The nanobody in this exercise covers a largely helical surface of an archaeal MazG NTP pyrophosphohydrolase, in its putative catalytic core domain, where aromatic and aliphatic side chains lie among charged ones. Nothing here is measured: every structure and every effect on binding is a computational prediction.

Target sequence: MPTFEEAKRKVAELVVAKGFGNTAREIPNKLLFAFVELGEAGDSWKKGKPRGETIEELIDVIFYVLDASRLIDPTANLDEVFEKKLAKNLTRPPRYGEAFREKLGSWSPRRRSRRLPRAPSSRPAGIRG

Starting nanobody: EVQLQASGGGLVQAGGSLRLSCAASGRTSSSGLMAWFRQAPGKEREFVTAIVWSPPYASYTDSVKGRFTISRDNAKNTVYLEMNSLKPEDTAVYYCATMTKKNFPGYLGPEGFDYWGQGTQVTVSS

The two are predicted to dock like this:
């Protein structure tokens, strides 16, 4: 299963091998084509085309955004950026969530070692949260 | 099938402005893009700018950035090119173009476009 970094590298190899735009000047063009592909996917879905066609168009979006990401910051590790963003998004309450979040707050996490509401930080004070 | 009609060219003094229009008929249901190219005498046709129909995201070649603005009016199926601070080097025949079938990977050179309008002449005098 490819990581985002592996997929980014494979797309970069395709770009180089086929002579496609490979400099930061091309970033706006990569983004422009990502919009085109996303519009194609939306149109395909609206028209009831085979689902495989819509998925391929979404893969084309992924190719362009991976390549744009490489050009924007070649030193970024996309798997690390992904995990950090996912962790941040997981702190949001569920869509129906205030009542749901209250239920979650009433049981102990099996894997979480950290707790919380008021105690000092450097001791596992835990406490409790 | 798409038909494109470019208009709005003319003669203008350096530093002046022009607005080009490209009206599309027979537009496909694709949310593709519309582009402007130009061809100066003795030169290859070159990319100037493009806009996606939705959202109206645009890209520009470096030599026109900050001076040219592309926009669109979905109700009229028309794309506009506002050209300001014109220079003699902008003298060319301007063509609008579109693609109805996108081939991966996308390419903003002339070979990537399926339909072309008739050109409109822009002449910028010193």
């Amino acid at each position: 299963m490819p990581t985002f970094e592996e997929a980014k590298r494979k797309v970069a190899e395709l770009v180089v091998a086929k002579g496609f735009g490979n400099t930061a000047r091309e970033i706006p063009n990569k983004l422009l084509f990502a919009f085109v592909e996303l519009g194609e996917a939306g149109d395909s879905w609206k028209k009831g085309k085979p689902r495989g066609e819509t998925i391929e168009e979404l893969i084309d979006v992924i190719f362009y955004v991976l390549d744009a990401s490489r050009l924007i910051d070649p030193t970024a590790n996309l798997d690390e950026v992904f995990e950090k963003k996912l962790a941040k998004n997981l702190t949001r309450p569920p869509r129906y969530g205030e009542a749901f979040r209250e239920k979650l707050g009433s049981w102990s996490p099996r894997r979480r070692s950290r707790r919380l509401p008021r105690a000092p930080s450097s001791r596992p004070a835990g406490i409790r949260g | 099938e798409v038909q494109l009609q470019a208009s709005g060219g003319g003669l203008v003094q350096a530093g002046g402005s022009l607005r080009l229009s490209c009206a599309a008929s027979g537009r496909t249901s694709s949310s593709g893009l519309m582009a402007w190219f130009r061809q100066a005498p003795g030169k290859e046709r070159e990319f100037v700018t493009a806009i996606v129909w939705s959202p109206p995201y645009a890209s520009y070649t470096d030599s026109v950035k900050g001076r040219f603005t592309i926009s669109r009016d979905n109700a009229k199926n028309t794309v506009y090119l506002e050209m300001n601070s014109l220079k003699p080097e902008d003298t060319a025949v301007y063509y609008c173009a579109t693609m109805t079938k996108k081939n991966f990977p996308g390419y903003l050179g002339p070979e990537g476009f399926d339909y072309w309008g008739q050109g409109t002449q822009v002449t910028v005098s010193s």

Numbering runs sequentially along each chain and follows no antibody scheme. All mutations are in the nanobody, and each variant is built on, and compared with, the best design so far.

What does aspartate in place of Tyr107 do in CDR3? The variant ranks about level with the start. The tyrosine only grazes target Phe33, and the aspartate rests against target Phe20, apparently trading one modest contact for another. The starting design stays.

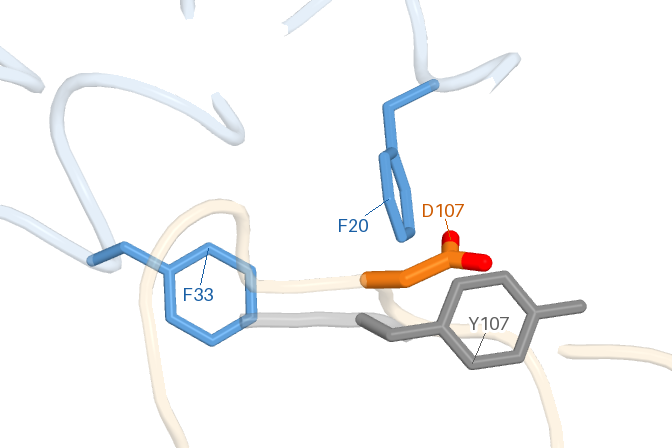
Aspartate in place of Tyr107 near target Phe20 and Phe33, with the old side chain gray, the new one orange and target residues blue. In every panel, a dashed line is a polar contact in that particular model; the text follows the consensus of the predictions, so the two can differ.

What about glycine in place of Val52 in CDR2, together with lysine in place of Phe104 in CDR3? The pair is predicted to bind far worse. Val52 lies against target Leu32 and Phe35, and Phe104 against target Leu14, Phe63 and Tyr64, but the variant has no reliable modelled position. Both mutations remove hydrophobic surface, and their effects cannot be separated here.

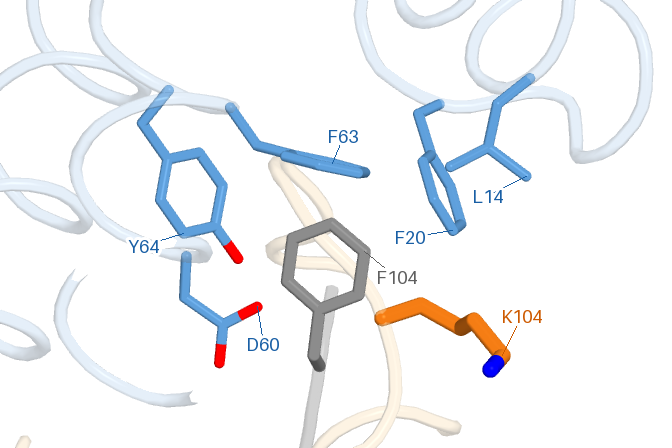
Lysine in place of Phe104, with target Leu14, Phe20, Asp60, Phe63 and Tyr64.

How does alanine in place of Gly106 fare in CDR3? It is more likely to bind, by the model. The backbone hydrogen bond to target Tyr64 survives, and the residue now also meets target Phe33. The added methyl group probably fills a little space beside that ring and may steady the loop. Ala106 is carried forward.

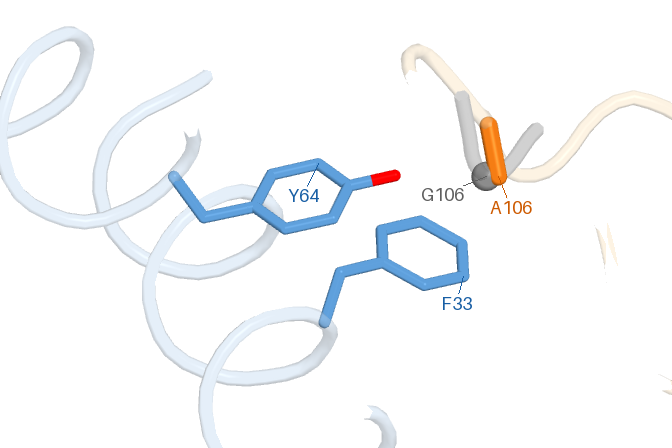
Alanine in place of Gly106, with target Phe33 and Tyr64.

What follows from valine in place of Tyr57 in CDR2? The design ranks lower. Tyrosine spans target Leu31, Leu32 and Phe35, while the shorter valine reaches only Phe35. Nanobody Ser59 also loses its hydrogen bond to target Asn29. New hydrogen bonds from CDR1 to target Asp43 and Lys47 do not seem to compensate.

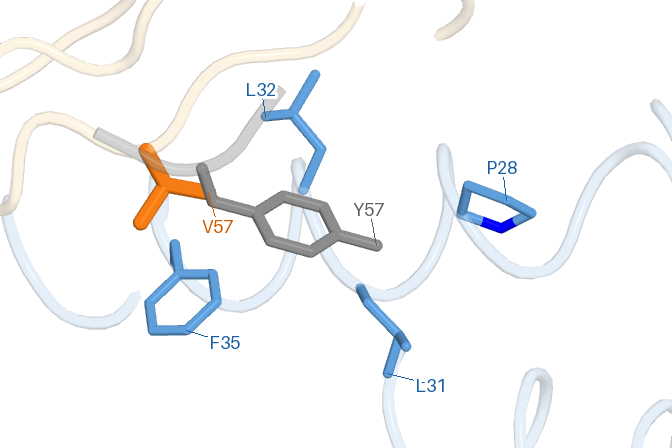
Valine in place of Tyr57, with target Pro28, Leu31, Leu32 and Phe35.

And isoleucine in place of Phe104? Predicted binding is worse. The phenylalanine now sits among target Val11, Leu14, Val15, Phe63 and Tyr64, whereas isoleucine merely brushes target Glu37 and Tyr64. The nanobody shifts, and its Leu33 and Met99 leave target Phe33. This pocket seems to require size and shape as well as hydrophobicity.

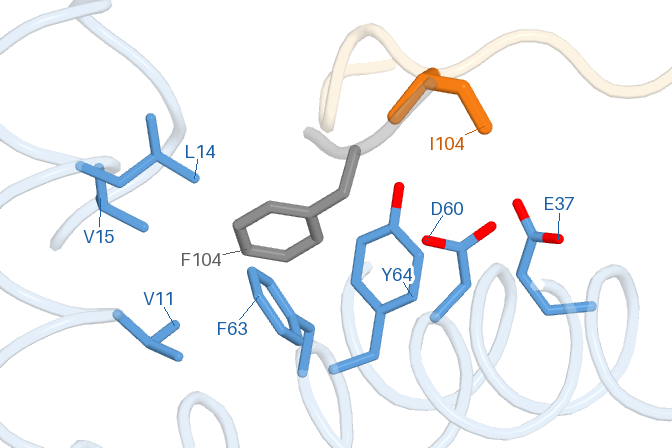
Isoleucine in place of Phe104, with target Val11, Leu14, Val15, Glu37, Asp60, Phe63 and Tyr64.

What is the effect of arginine in place of Leu108 in CDR3? By the model, this variant is far less likely to bind. Leucine nestles against target Asn29 and Phe33, and with arginine no dependable arrangement of the complex emerges. A long, charged side chain is probably hard to fit there.

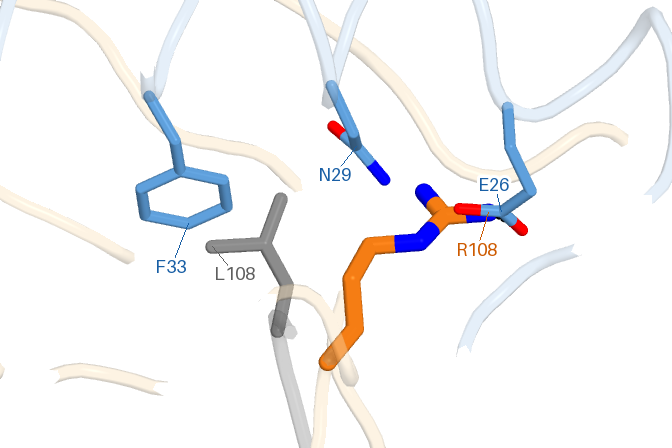
Arginine in place of Leu108, with target Glu26, Asn29 and Phe33.

How about phenylalanine in place of Leu108? It ranks far lower. The ring keeps target Asn29 and Phe33 and adds Leu32, while nanobody Phe104 loses target Val15. These contacts hardly explain so large a drop, though both replacements at 108 are bigger than leucine, which suggests limited room.

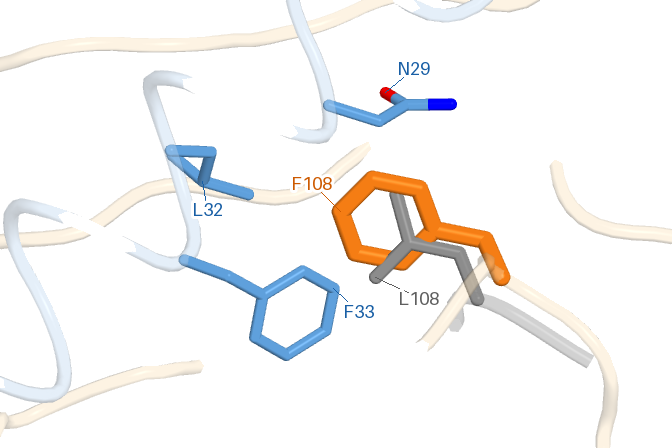
Phenylalanine in place of Leu108, with target Asn29, Leu32 and Phe33.

What happens with methionine in place of Tyr57? The variant is predicted to bind far worse. The model cannot place it with confidence, so no new contacts can be read. A flexible chain may be a poor substitute for a flat ring across target Leu31, Leu32 and Phe35.

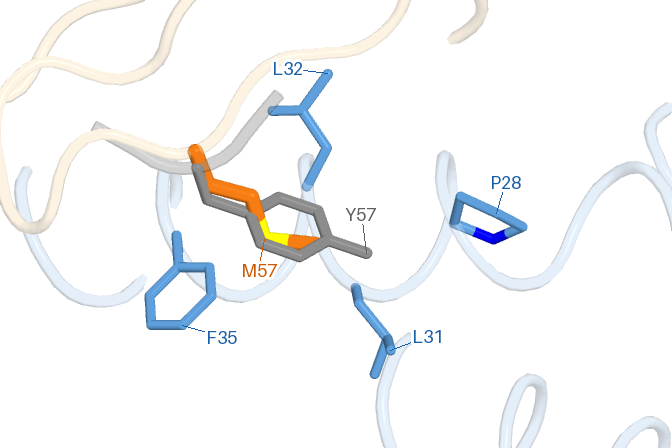
Methionine in place of Tyr57, with target Pro28, Leu31, Leu32 and Phe35.

Where does aspartate in place of Met99, in CDR3, leave the design? It ranks lower. Methionine leans on target Phe33, while aspartate makes no lasting contact with the target. Being short and charged, it is presumably a poor partner for that ring.

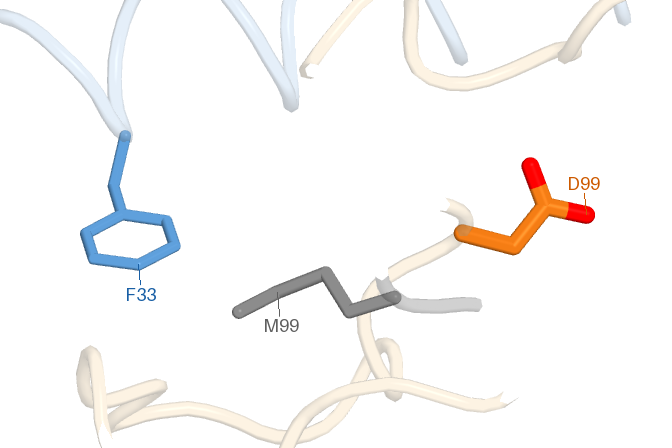
Aspartate in place of Met99, with target Phe33.

What does aspartate in place of Tyr107 do now that Ala106 is present? This time the design is predicted to bind better. Both side chains touch target Phe20, so the contacts do not account for the gain. The neighbouring alanine may alter how the loop sits, a reason to retest neutral mutations in a new background. Asp107 joins Ala106 in the best design so far.

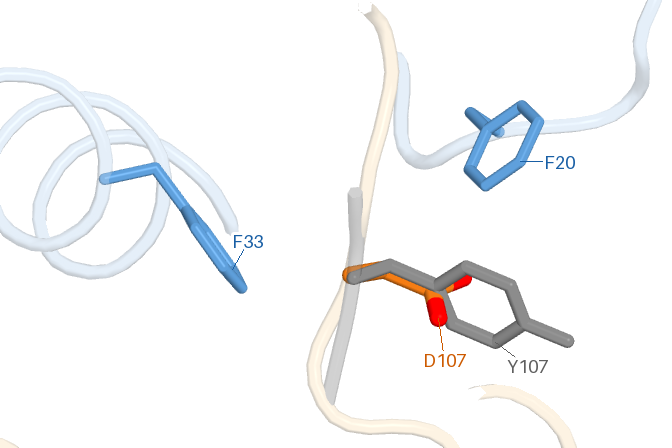
Aspartate in place of Tyr107, with target Phe20 and Phe33.

What comes of lysine in place of Phe104 on its own? The model makes it far less likely to bind. Lysine abandons the hydrophobic pocket for salt bridges with target Glu37 and Asp60, and nanobody Ser31 loses target Gly39 and Glu40. Charge pairing apparently cannot repay the loss of a buried ring. This mutation might also have been enough to cause the earlier drop alongside glycine at 52.

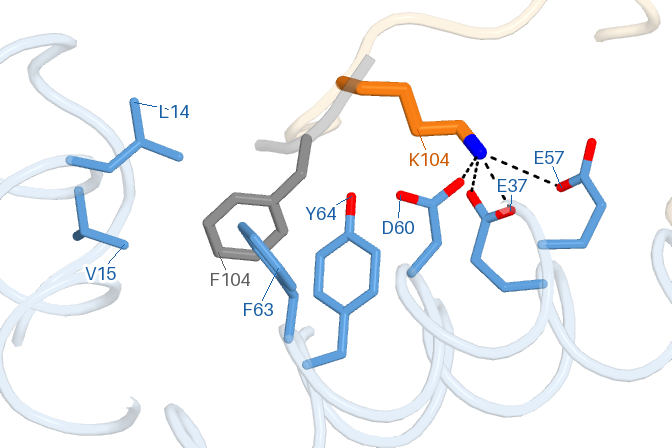
Lysine in place of Phe104, with target Leu14, Val15, Glu37, Glu57, Asp60, Phe63 and Tyr64.

And tyrosine in place of Phe104? It is predicted to bind worse. The ring keeps target Leu14, Phe63 and Tyr64, meets Asp60 and gains a hydrogen bond to Asp67, but loses Val11 and Val15. Nanobody Lys101 also gives up salt bridges with target Glu37 and Asp60. The hydroxyl may draw the ring toward the pocket's polar edge.

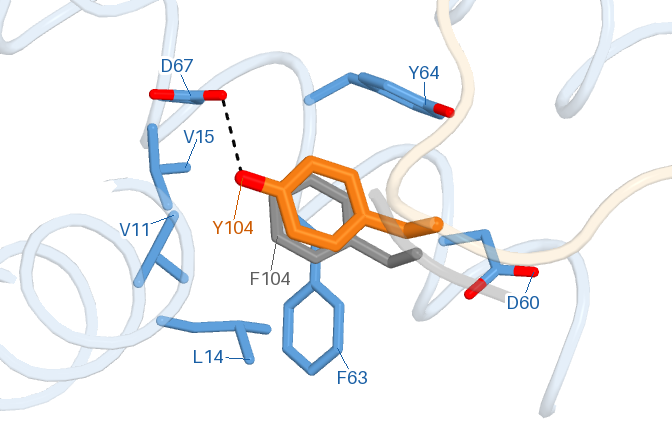
Tyrosine in place of Phe104, with target Val11, Leu14, Val15, Asp60, Phe63, Tyr64 and Asp67.

What results from arginine in place of Ser29 in CDR1, with tyrosine in place of Pro105 in CDR3? Together they rank far lower. Arginine turns a glancing contact with target Glu40 into a salt bridge. Tyrosine keeps proline's partners, target Leu14 and Phe20, adds Val15, Phe63 and Tyr64, and hydrogen-bonds to target Lys30 and Asp67. However, nanobody Leu33 loses target Val36, and nanobody Val52 loses target Phe35. Local gains may disturb the wider fit, but neither mutation can be singled out.

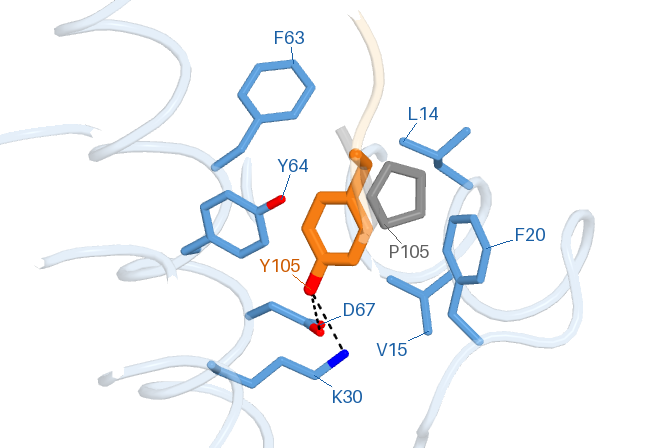
Tyrosine in place of Pro105, with target Leu14, Val15, Phe20, Lys30, Phe63, Tyr64 and Asp67.

How does CDR1 respond to threonine in place of Ser30 and glutamine in place of Leu33? The variant is less likely to bind, by the model. Threonine hydrogen-bonds to target Asp43, which serine only skims. Glutamine retains target Val36 but loses Phe33, and nanobody Lys101 parts from target Glu37 and Asp60. A polar group on a hydrophobic patch is a plausible cause, although it is not tested alone.

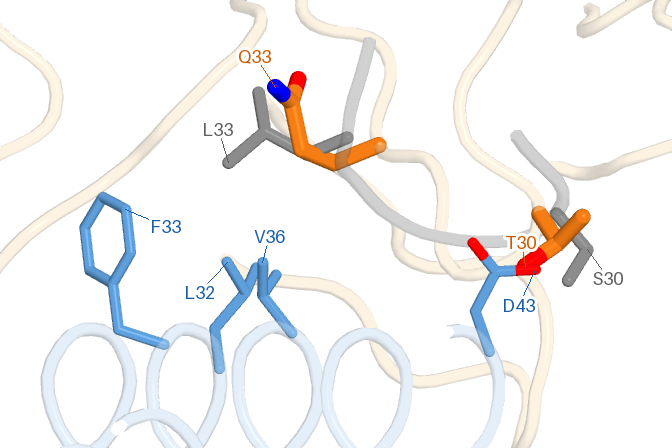
Glutamine in place of Leu33 and threonine in place of Ser30, with target Leu32, Phe33, Val36 and Asp43.

What about valine in place of Met99? Predicted binding is worse. Like aspartate, valine finds no stable contact with the target, although nanobody Lys102 now touches target Phe33. Since a charged and a hydrophobic replacement both lose the ring, methionine's reach is probably what matters.

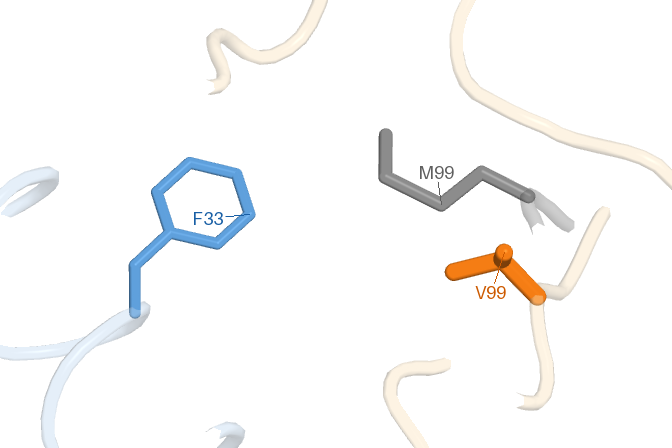
Valine in place of Met99, with target Phe33.

What do alanine in place of Val52 and threonine in place of Ser59 do in CDR2? The pair ranks higher. Alanine loosens contact with target Leu32, Phe35 and Val36. Threonine keeps the hydrogen bond to target Asn29 and adds packing against target Pro28 and Leu32, and nanobody Leu108 also reaches Leu32. Threonine's extra methyl group may help, or alanine may make room, but the gain belongs to the pair. Both are carried forward.

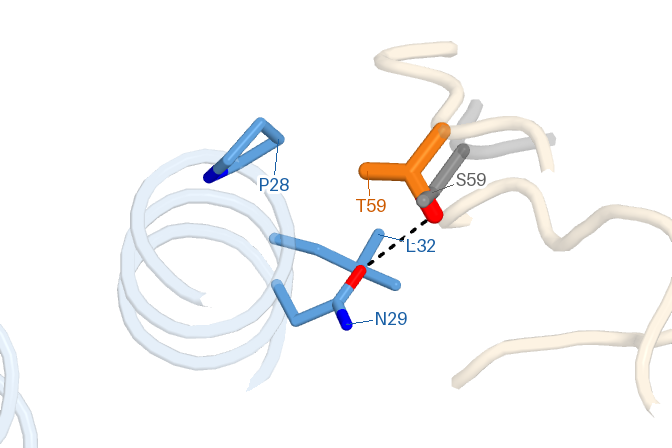
Threonine in place of Ser59, with target Pro28, Asn29 and Leu32.

What happens with phenylalanine in place of Tyr57 and arginine in place of Lys101 in CDR3? The design is predicted to bind worse. Phenylalanine preserves the ring's contacts and adds target Pro28. Lysine forms salt bridges with target Glu37, Glu57 and Asp60, whereas arginine pairs with target Glu53 and Glu57. That rearrangement could be costly, but the missing tyrosine hydroxyl may matter too.

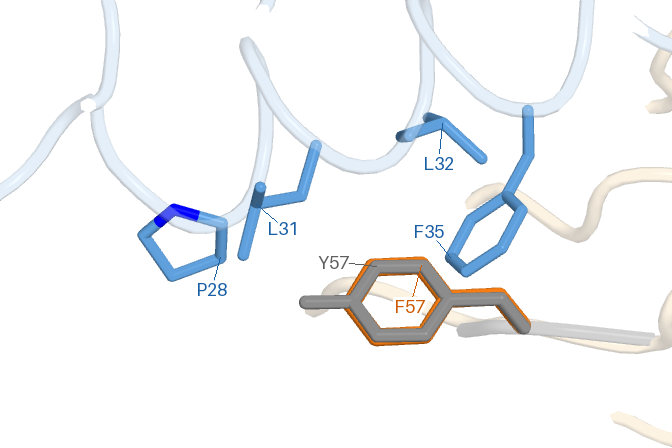
Phenylalanine in place of Tyr57, with target Pro28, Leu31, Leu32 and Phe35.

How does methionine in place of Tyr57 fare beside Ala52 and Thr59? It again ranks far lower. Methionine touches the same target residues as tyrosine, Leu31, Leu32 and Phe35, but nanobody Thr59 loses target Pro28 and nanobody Leu108 loses target Leu32. The ring may help organize its neighbours, though these small changes do not fully explain the drop.

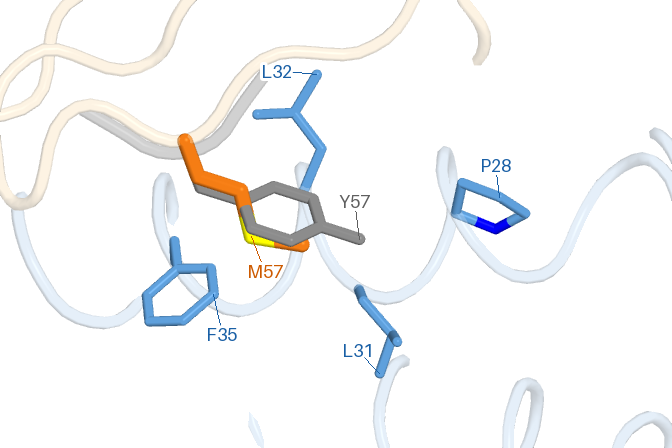
Methionine in place of Tyr57, with target Pro28, Leu31, Leu32 and Phe35.

The best design overall carries Ala52, Thr59, Ala106 and Asp107. It ranks far higher than the start, and its interface is modelled with confidence.

Final nanobody: EVQLQASGGGLVQAGGSLRLSCAASGRTSSSGLMAWFRQAPGKEREFVTAIAWSPPYATYTDSVKGRFTISRDNAKNTVYLEMNSLKPEDTAVYYCATMTKKNFPADLGPEGFDYWGQGTQVTVSS

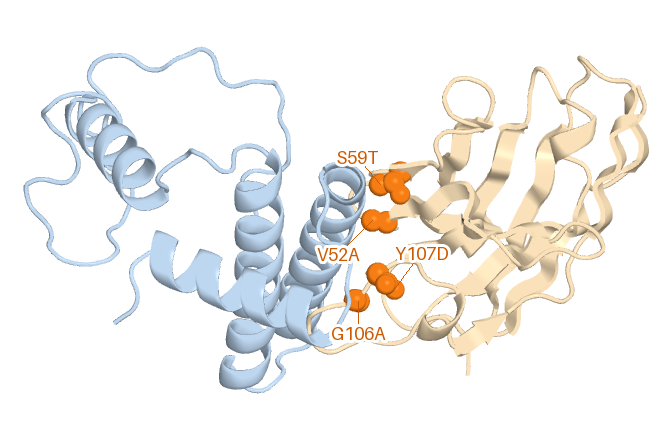
The whole final complex, with the target pale blue, the nanobody pale orange and the side chains that differ from the start as orange spheres.

For this target, the predictions favor a nanobody anchored by aromatic rings: phenylalanine at 104 in the pocket of target Val11, Leu14, Val15, Phe63 and Tyr64, and tyrosine at 57 across target Leu31, Leu32 and Phe35. Around target Phe33 they favor long methionine at 99, small alanine at 106 and leucine at 108, and probably leucine at 33. Aspartate at 107 is favored once Ala106 is present, and alanine at 52 with threonine at 59 as a pair. On weaker evidence, they support keeping Pro105 beside target Phe20 and Lys101 facing target Glu37, Glu57 and Asp60.

The predictions discourage non-aromatic residues at 57, charge, a hydroxyl or a smaller side chain at 104, shorter side chains at 99 and larger ones at 108. Extra salt bridges and hydrogen bonds bring no predicted benefit here when they come at the expense of hydrophobic fit.